User: The target is a cyclic nucleotide-binding domain-containing protein from Bacteroidota, possibly just one domain of it, and the binder is a nanobody.

Target: MIFQFKERFPELNPYWDKYLEFQKRMEVPAKTVLLEEGKTSQNYIYIEKGCVRLYFNNNGQDKNVQFFFEHEGLTSIDSFINDVPSAFTIETIEPSVVYMLPKKYVMQLMDELIHIHDFSKTLIQMSAQRQTHYMNEFLSFIRDTPEMRYQKLLSERPHIILRVPQNYIASYLGITTVHLSRIKTKIASGKAHF

Starting design: QVQLVESGGGVVQPGRSLRLSCAASGFTISDYAMGWYRQAPGKQRELVASITASGDPLNYADSVKGRFTISRDNSKNTMYLQMNSLKPEDTAVYYCATTESSWYGISLYWGQGTQVTVSS

Here is the predicted structure of the unmutated complex.
């Protein structure tokens, strides 16, 4: 959180610097659970290095909802705000360096910064962009075939194809690894459409 | 200024080997995952292989598993693709890529590509 906004709002350094010491820096291996489904979220997570997945368990199978990369921040927002059990697990995909900021300090920062117009406007814009992204993902699951969803990853978010293991990509697309392999073979043998 | 330059492409007979190199300048590759993509005429660009920042191979296309090996040498700021047992189906332009991230988002940085042609 702090580093995510400090680059954009360096004029707010007195506010950022006040809370730097309360961040916990963690250097962790791949497959480290940062928040377990069913637990209450107590931290905001910022990724300095690495990749993190957000997923839930459905009948014994993990279903990937989103991937997060360097300079991004996340939490299980409903759990964080409303003190309810998280619907999601947050877990590293690769060796990662993350910063954890306790909820107490996040709320204090928000109380101090909410009256600053440009900061509040940026928060609203970022929230609207996140909501639009998830609405488009929802529409894609209703409207698009798995092949079309993979083609969108390849053209629009190829970094996911590069950095995320195939089985996690298949789960994200809502298909099996065998089905993903067939899609990839079909696309590789067909004409390019960009 | 960030640059990725591919080299080592050429025309070879089936069953032969080639080694591609991707030299980076304007940044240090040690902090970034990298990969090789390829595109044959009239086809979509596909991932061939990817490697983590720490040097662990991550993903291979099914068609190249066991034949191609991705590696990196961070001291030379260079990534490699060792291509063994080449087949006509491997004919494509090969591109190296790395991730680029900022507070605005994440994207790929691409090289210009190097041609690999496998023909008898």
């Amino acid at each position: 959180m702090i580093f995510q906004f400090k680059e954009r709002f360096p004029e707010l350094n007195p506010y950022w610097d006040k809370y730097l010491e309360f961040q916990k820096r963690m250097e962790v291996p791949a497959k480290t659970v940062l928040l377990e489904e069913g637990k209450t979220s107590q931290n905001y997570i910022y990724i300095e290095k690495g990749c993190v997945r957000l997923y839930f368990n459905n009948n014994g199978q993990d279903k990937n909802v989103q991937f997060f990369f360097e300079h991004e921040g996340l939490t299980s927002i409903d759990s964080f705000i409303n003190d309810v059990p998280s619907a999601f697990t947050i877990e590293t995909i690769e060796p990662s360096v993350v910063y954890m900021l306790p909820k107490k300090y996040v709320m204090q920062l928000m109380d101090e910064l909410i009256h600053i117009h440009d900061f509040s406007k940026t928060l609203i814009q970022m929230s609207a962009q996140r909501q639009t992204h998830y609405m488009n993902e929802f529409l894609s699951f209703i409207r698009d075939t798995p092949e079309m969803r993979y083609q969108k990853l390849l053209s629009e978010r190829p970094h996911i194809i590069l950095r995320v293991p195939q089985n996690y990509i298949a789960s994200y697309l809502g298909i099996t690894t065998v089905h993903l392999s067939r899609i990839k073979t079909k696309i590789a043998s067909g004409k390019a459409h960009f | 200024q960030v640059q990725l330059v591919e080299s080592g492409g050429g025309v070879v007979q089936p069953g032969r080997s080639l080694r591609l190199s991707c030299a980076a300048s304007g940044f240090t590759i040690s902090d970034y995952a990298m990969g090789w993509y390829r595109q044959a005429p009239g086809k979509q660009r596909e991932l061939v292989a990817s490697i983590t920042a720490s040097g662990d191979p991550l993903n291979y296309a099914d068609s190249v598993k066991g034949r191609f090996t991705i590696s990196r040498d961070n001291s030379k700021n260079t990534m490699y693709l060792q291509m063994n047992s080449l087949k006509p189906e491997d004919t494509a332009v090969y591109y190296c890529a790395t991730t680029e991230s900022s507070w605005y988002g994440i994207s790929l940085y691409w090289g210009q590509g190097t041609q690999v042609t496998v023909s008898s």

How does the nanobody sit?

Advisor: It centres on the target's stretch from P158 to Q166. All structures and outcomes here are computed predictions, with no binding measurements behind them. Numbering is sequential along each chain, not by an antibody scheme.

A33 in CDR1 rests against target R163. In CDR2, L58 lies on target R163 and P165, while S50 and N59 hydrogen-bond to the target backbone. In CDR3, T99 meets target R163, I106 covers target F69 and H159, and L108 touches target P158, H159 and L162. The framework also takes part, with L47 against target I161 and D62 hydrogen-bonded to target S181.

User: With that as the baseline, what do S54E and I106V do?

Advisor: The modelled interaction gets much weaker. Binder S54 has no stable contact to lose, and valine shortens the side chain facing target F69 and H159. The candidate cannot be placed reliably, so neither substitution can be singled out.

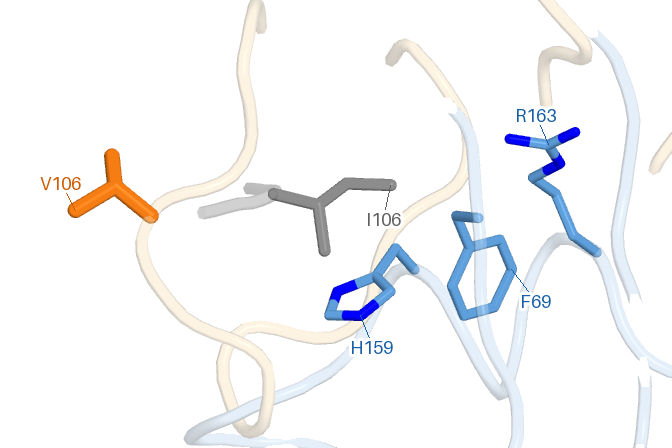
I106V overlaid on the baseline pose, with the old side chain gray, the new one orange, and target F69, H159 and R163 blue. Here and below, any dashes link polar atoms that lie close in one sampled model; a bond that most other predictions lack is treated as absent in the text.

User: What about A33W with S50Y?

Advisor: This pair greatly weakens the modelled interaction, leaving no dependable pose. Both original side chains are small and lie against target L162 or R163, so two aromatic rings may crowd that surface.

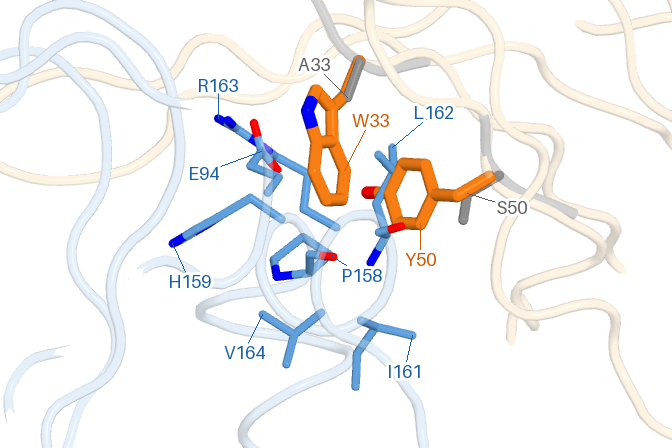
A33W and S50Y overlaid on the baseline pose near target L162 and R163.

User: And A33V alone?

Advisor: The modelled interaction gets stronger, and this candidate becomes the baseline. Alanine touches only target R163, whereas valine also reaches L162, suggesting that a modest hydrophobic branch fills spare room. Elsewhere, binder K43 gains a hydrogen bond to the target's S189 backbone, binder Q44 gains one to target Q151, and binder T99 meets target H159.

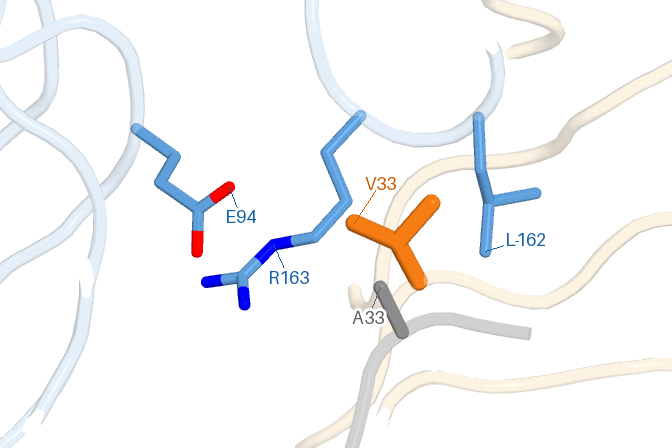
A33V beside target E94, L162 and R163.

User: How do Y32K and I106V fare?

Advisor: Together they strengthen the modelled interaction, and both are carried forward. The contacts do not explain why. Binder position 32 has no lasting partner either way, and V106 covers target F69 and H159 as isoleucine does. Binder Q44 even loses its bond to target Q151, and binder L108 leaves target H159.

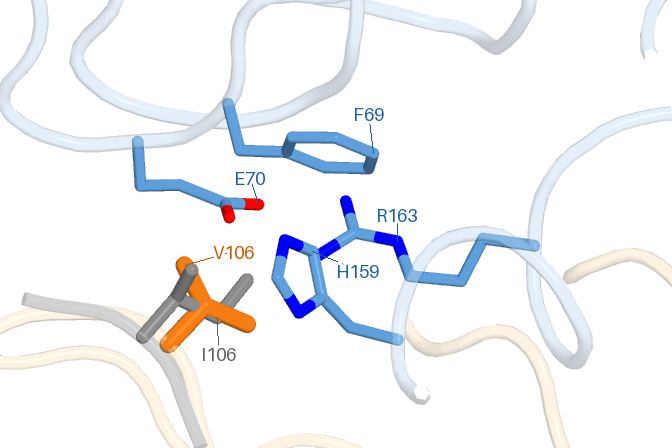
I106V with target F69, E70, H159 and R163.

User: What happens with N59D and V106L?

Advisor: The predicted interaction is far weaker. Binder N59 hydrogen-bonds to the backbone of target V164 and Q166. Aspartate still bonds to Q166 and adds a salt bridge to target K184, but loses the backbone bonds, possibly because it lacks the amide's hydrogen donor. Binder L106 keeps valine's partners, though it could share responsibility.

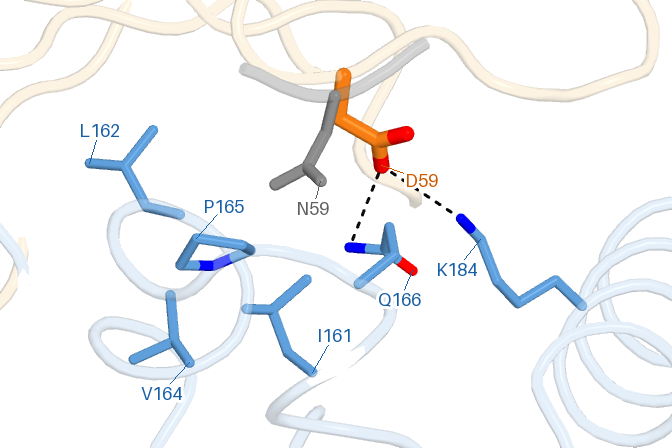
N59D among target V164, Q166 and K184.

User: What does L58E do?

Advisor: It makes the modelled interaction much weaker. Leucine lies against target R163 and P165, while glutamate only grazes P165, and binder N59 loses its bond to the target's V164 backbone. Although an acid near arginine looks attractive, no salt bridge appears. This spot seems to call for nonpolar packing.

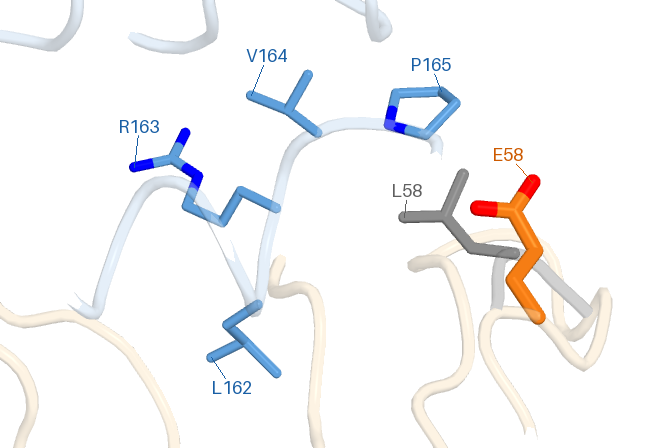
L58E near target R163, V164 and P165.

User: And N59S together with S101H?

Advisor: A large weakening is predicted, with no trustworthy placement. The candidate alters both the amide that bonds to the target backbone and the serine that hydrogen-bonds to target E70. This pair alone cannot separate their effects.

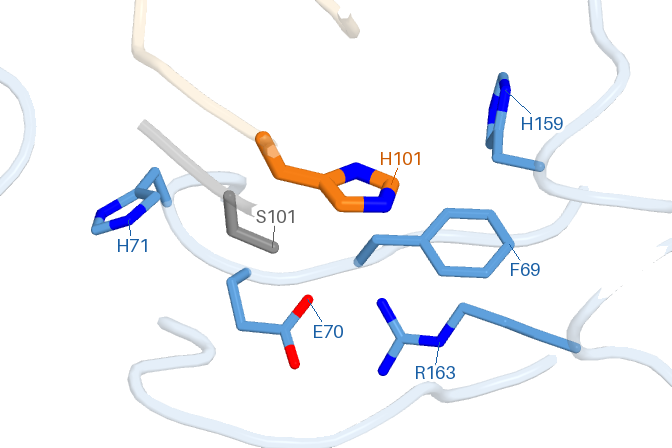
S101H with target F69, E70, H71 and H159.

User: How does S102A compare?

Advisor: The modelled interaction comes out far weaker. Serine and alanine both merely brush target H71, so the direct contacts explain little. However, the neighbouring binder W103 loses its contact with target E7, which hints that the serine hydroxyl helps shape CDR3.

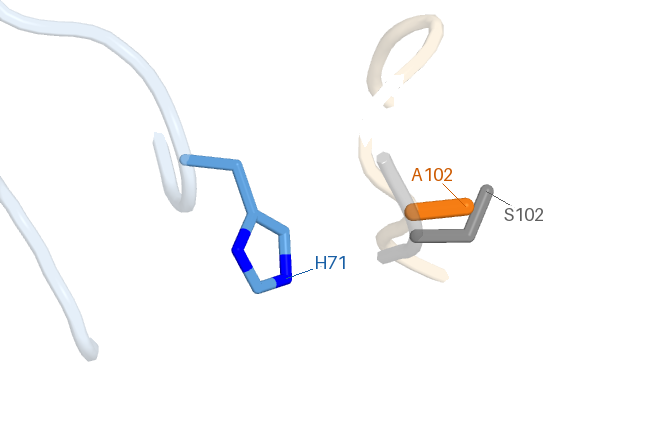
S102A beside target H71.

User: What about L58I?

Advisor: The modelled interaction weakens. Isoleucine keeps target P165 but loses R163, although binder N59 now touches that proline too. The two side chains are the same size and similarly hydrophobic, so the position of the branch probably matters for spanning both target residues.

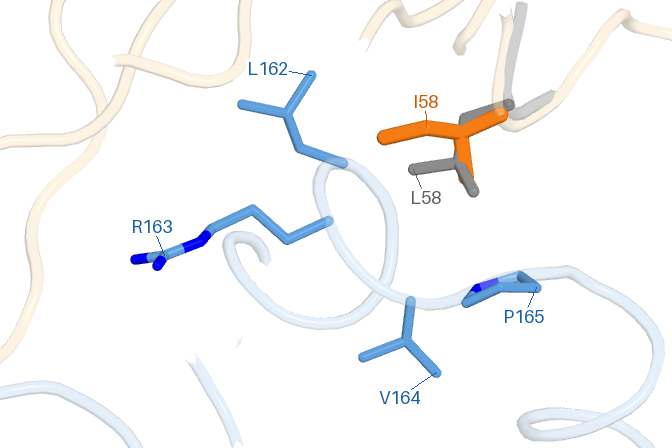
L58I near target R163 and P165.

User: What comes of combining V33I, N59L and T98V?

Advisor: The result is a much weaker modelled interaction and an uncertain pose. Leucine cannot make the side-chain hydrogen bonds of binder N59, which is one plausible cause. But the candidate also enlarges binder V33 and removes the hydroxyl of binder T98, both near target L162, so the cause stays open.

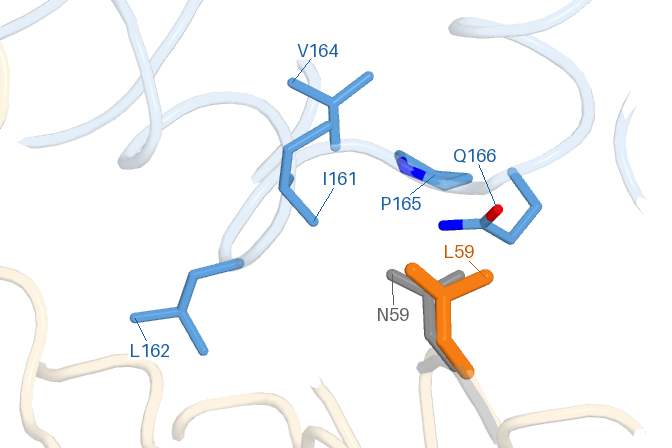
N59L overlaid on the baseline pose by target V164, P165 and Q166.

User: And T99V with L108G?

Advisor: They weaken the predicted interaction sharply, and no reliable pose emerges. Valine lacks the hydroxyl that lets binder T99 bond to target R163, and glycine removes the side chain covering target P158 and L162. Either loss could matter.

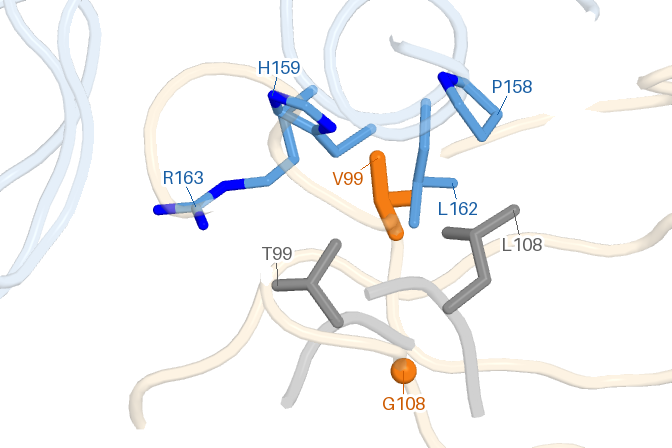
T99V and L108G overlaid on the baseline pose with target P158, H159, L162 and R163.

User: How about L58K, W103L and V106S?

Advisor: The modelled interaction is far weaker, with the nanobody's placement unresolved. Lysine would bring positive charge near target R163, leucine replaces a ring that touches target F3, E7, Y46 and H71, and serine offers little nonpolar surface to target F69. Their separate contributions are unknown.

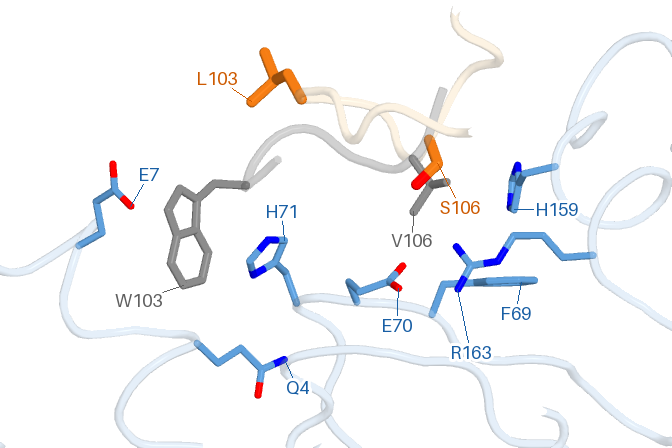
W103L and V106S overlaid on the baseline pose near target E7, F69, H71 and H159.

User: What does N59S do by itself?

Advisor: It weakens the modelled interaction, though less than when paired with S101H. Serine still touches target Q166 but makes no bonds to the backbone of target V164 or Q166. Polarity alone seems insufficient without the reach and geometry of asparagine's amide.

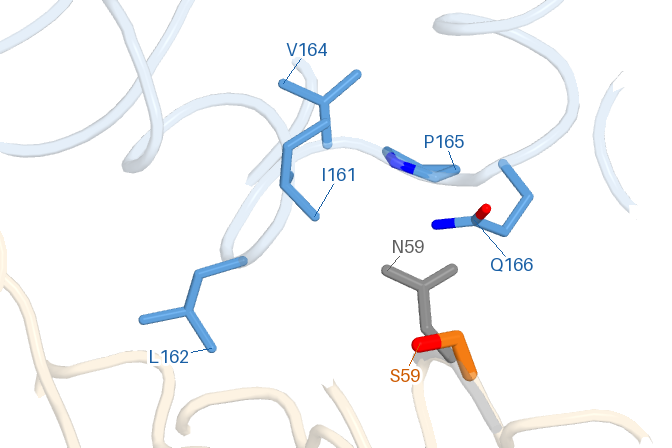
N59S beside target V164, P165 and Q166.

User: What is the effect of A53S, W103R and Y104R?

Advisor: The modelled interaction grows stronger, and all three join the baseline. Binder R103 trades tryptophan's broad packing for a salt bridge with target E7. Binder S53 skims target P95, binder R104 has no stable partner, like the tyrosine it replaces, and binder V33 gains contact with target E94. The charge pairing is a plausible contributor, but no candidate isolates it.

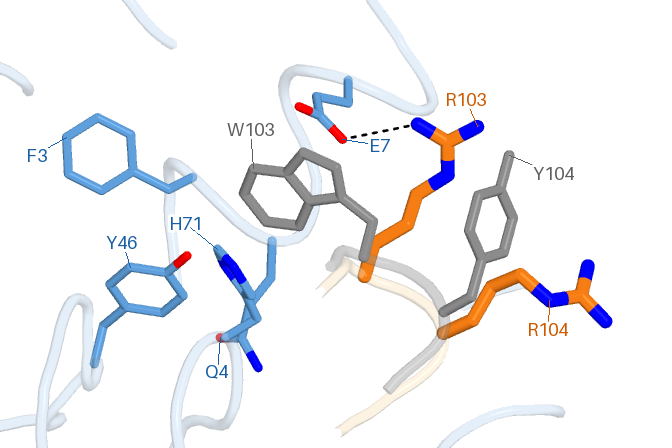
W103R and Y104R with target F3, E7, Y46 and H71.

User: And V33G with S101H?

Advisor: Predicted interaction strength falls steeply. Glycine gives up valine's packing against target E94, L162 and R163, keeping only a faint touch on L162. Histidine moves from target E70 to F69 and H159, with hydrogen bonds to target H71 and R163. Meanwhile binder T99 loses target R163, and binder D31 loses its salt bridge to target K49. The new contacts apparently fail to repay those losses.

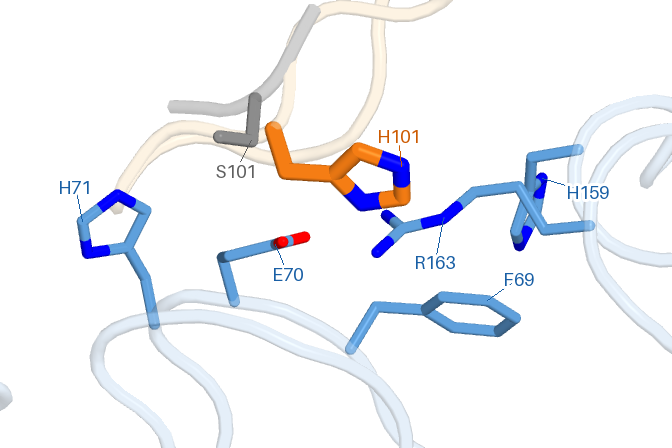
S101H among target F69, H71, H159 and R163.

User: What about N59V and T99Q?

Advisor: This candidate has a much weaker modelled interaction and no credible pose. Valine cannot reproduce asparagine's bonds to the target backbone, and glutamine may be too long for threonine's place against target H159 and R163. Neither is tested alone.

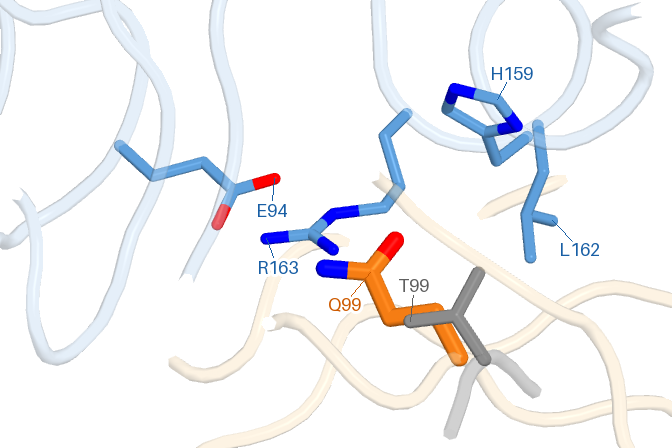
T99Q overlaid on the baseline pose near target H159 and R163.

User: How do V33E and M34E fare?

Advisor: The modelled interaction gets weaker. Binder E33 forms a salt bridge with target R163, but loses target L162 and sits near the target's acidic E70 and E94, where repulsion may offset the gain. Binder position 34 hardly touches the target either way. The binder's D31 salt bridge and its T99 hydrogen bond also disappear, despite some new contacts elsewhere.

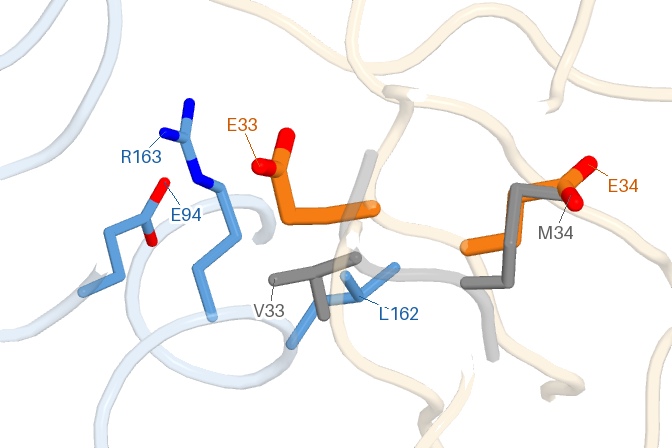
V33E and M34E beside target E94, L162 and R163.

User: And V33Q with S50L?

Advisor: The pair leaves the predicted interaction far weaker and the pose unsettled. Glutamine puts a longer, polar group in valine's place, while leucine adds bulk where binder S50 just reaches target L162. Crowding is a possible explanation, as with A33W and S50Y.

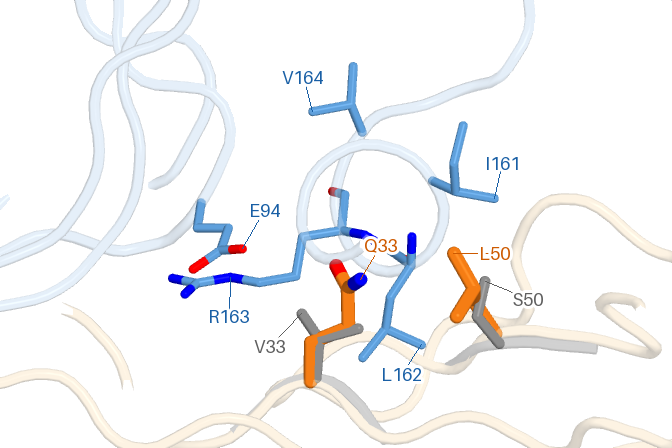
V33Q and S50L overlaid on the baseline pose by target E94, L162 and R163.

User: Which design is best overall?

Advisor: It is the baseline carrying Y32K, A33V, A53S, W103R, Y104R and I106V. Its modelled interaction is much stronger than the starting design's, and its interface is predicted with confidence.

Final design: QVQLVESGGGVVQPGRSLRLSCAASGFTISDKVMGWYRQAPGKQRELVASITSSGDPLNYADSVKGRFTISRDNSKNTMYLQMNSLKPEDTAVYYCATTESSRRGVSLYWGQGTQVTVSS

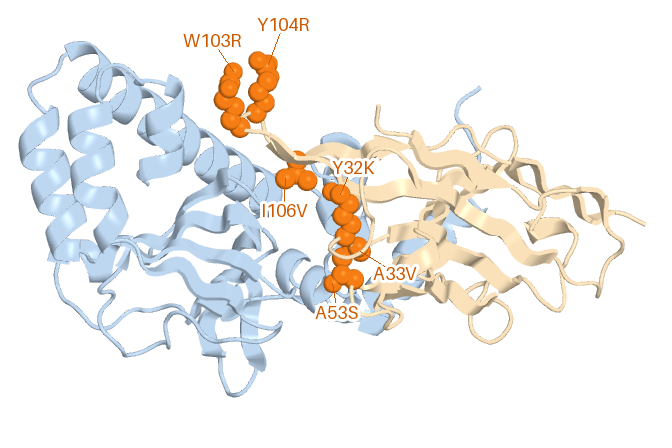
The whole final complex, with the target pale blue, the binder pale orange and side chains that differ from the start as orange spheres.

User: What does this target want from a binder?

Advisor: The predictions favor closely fitted nonpolar side chains around target P158 to P165. On the binder, that means valine at 33 and leucine at 58, each supported by single substitutions. The best design also keeps L47 against target I161, V106 against target F69 and H159, and L108 against target P158 and L162.

Among polar binder residues, they favor asparagine at 59 for bonding to the target backbone, and serine at 102, perhaps for loop shape. With less direct evidence, they support threonine at 99 against target R163 and complementary charges at the rim, where binder R103 meets target E7 and binder D31 meets target K49.

They argue against glutamate or isoleucine at 58 and against replacing N59 or S102. Combined substitutions also caution against bulk at 33 and 50 together, acids at 33 and 34, and glycine at 33 or 108. A new salt bridge is no guarantee of a stronger predicted interaction, especially when it comes at the cost of central packing or backbone hydrogen bonds.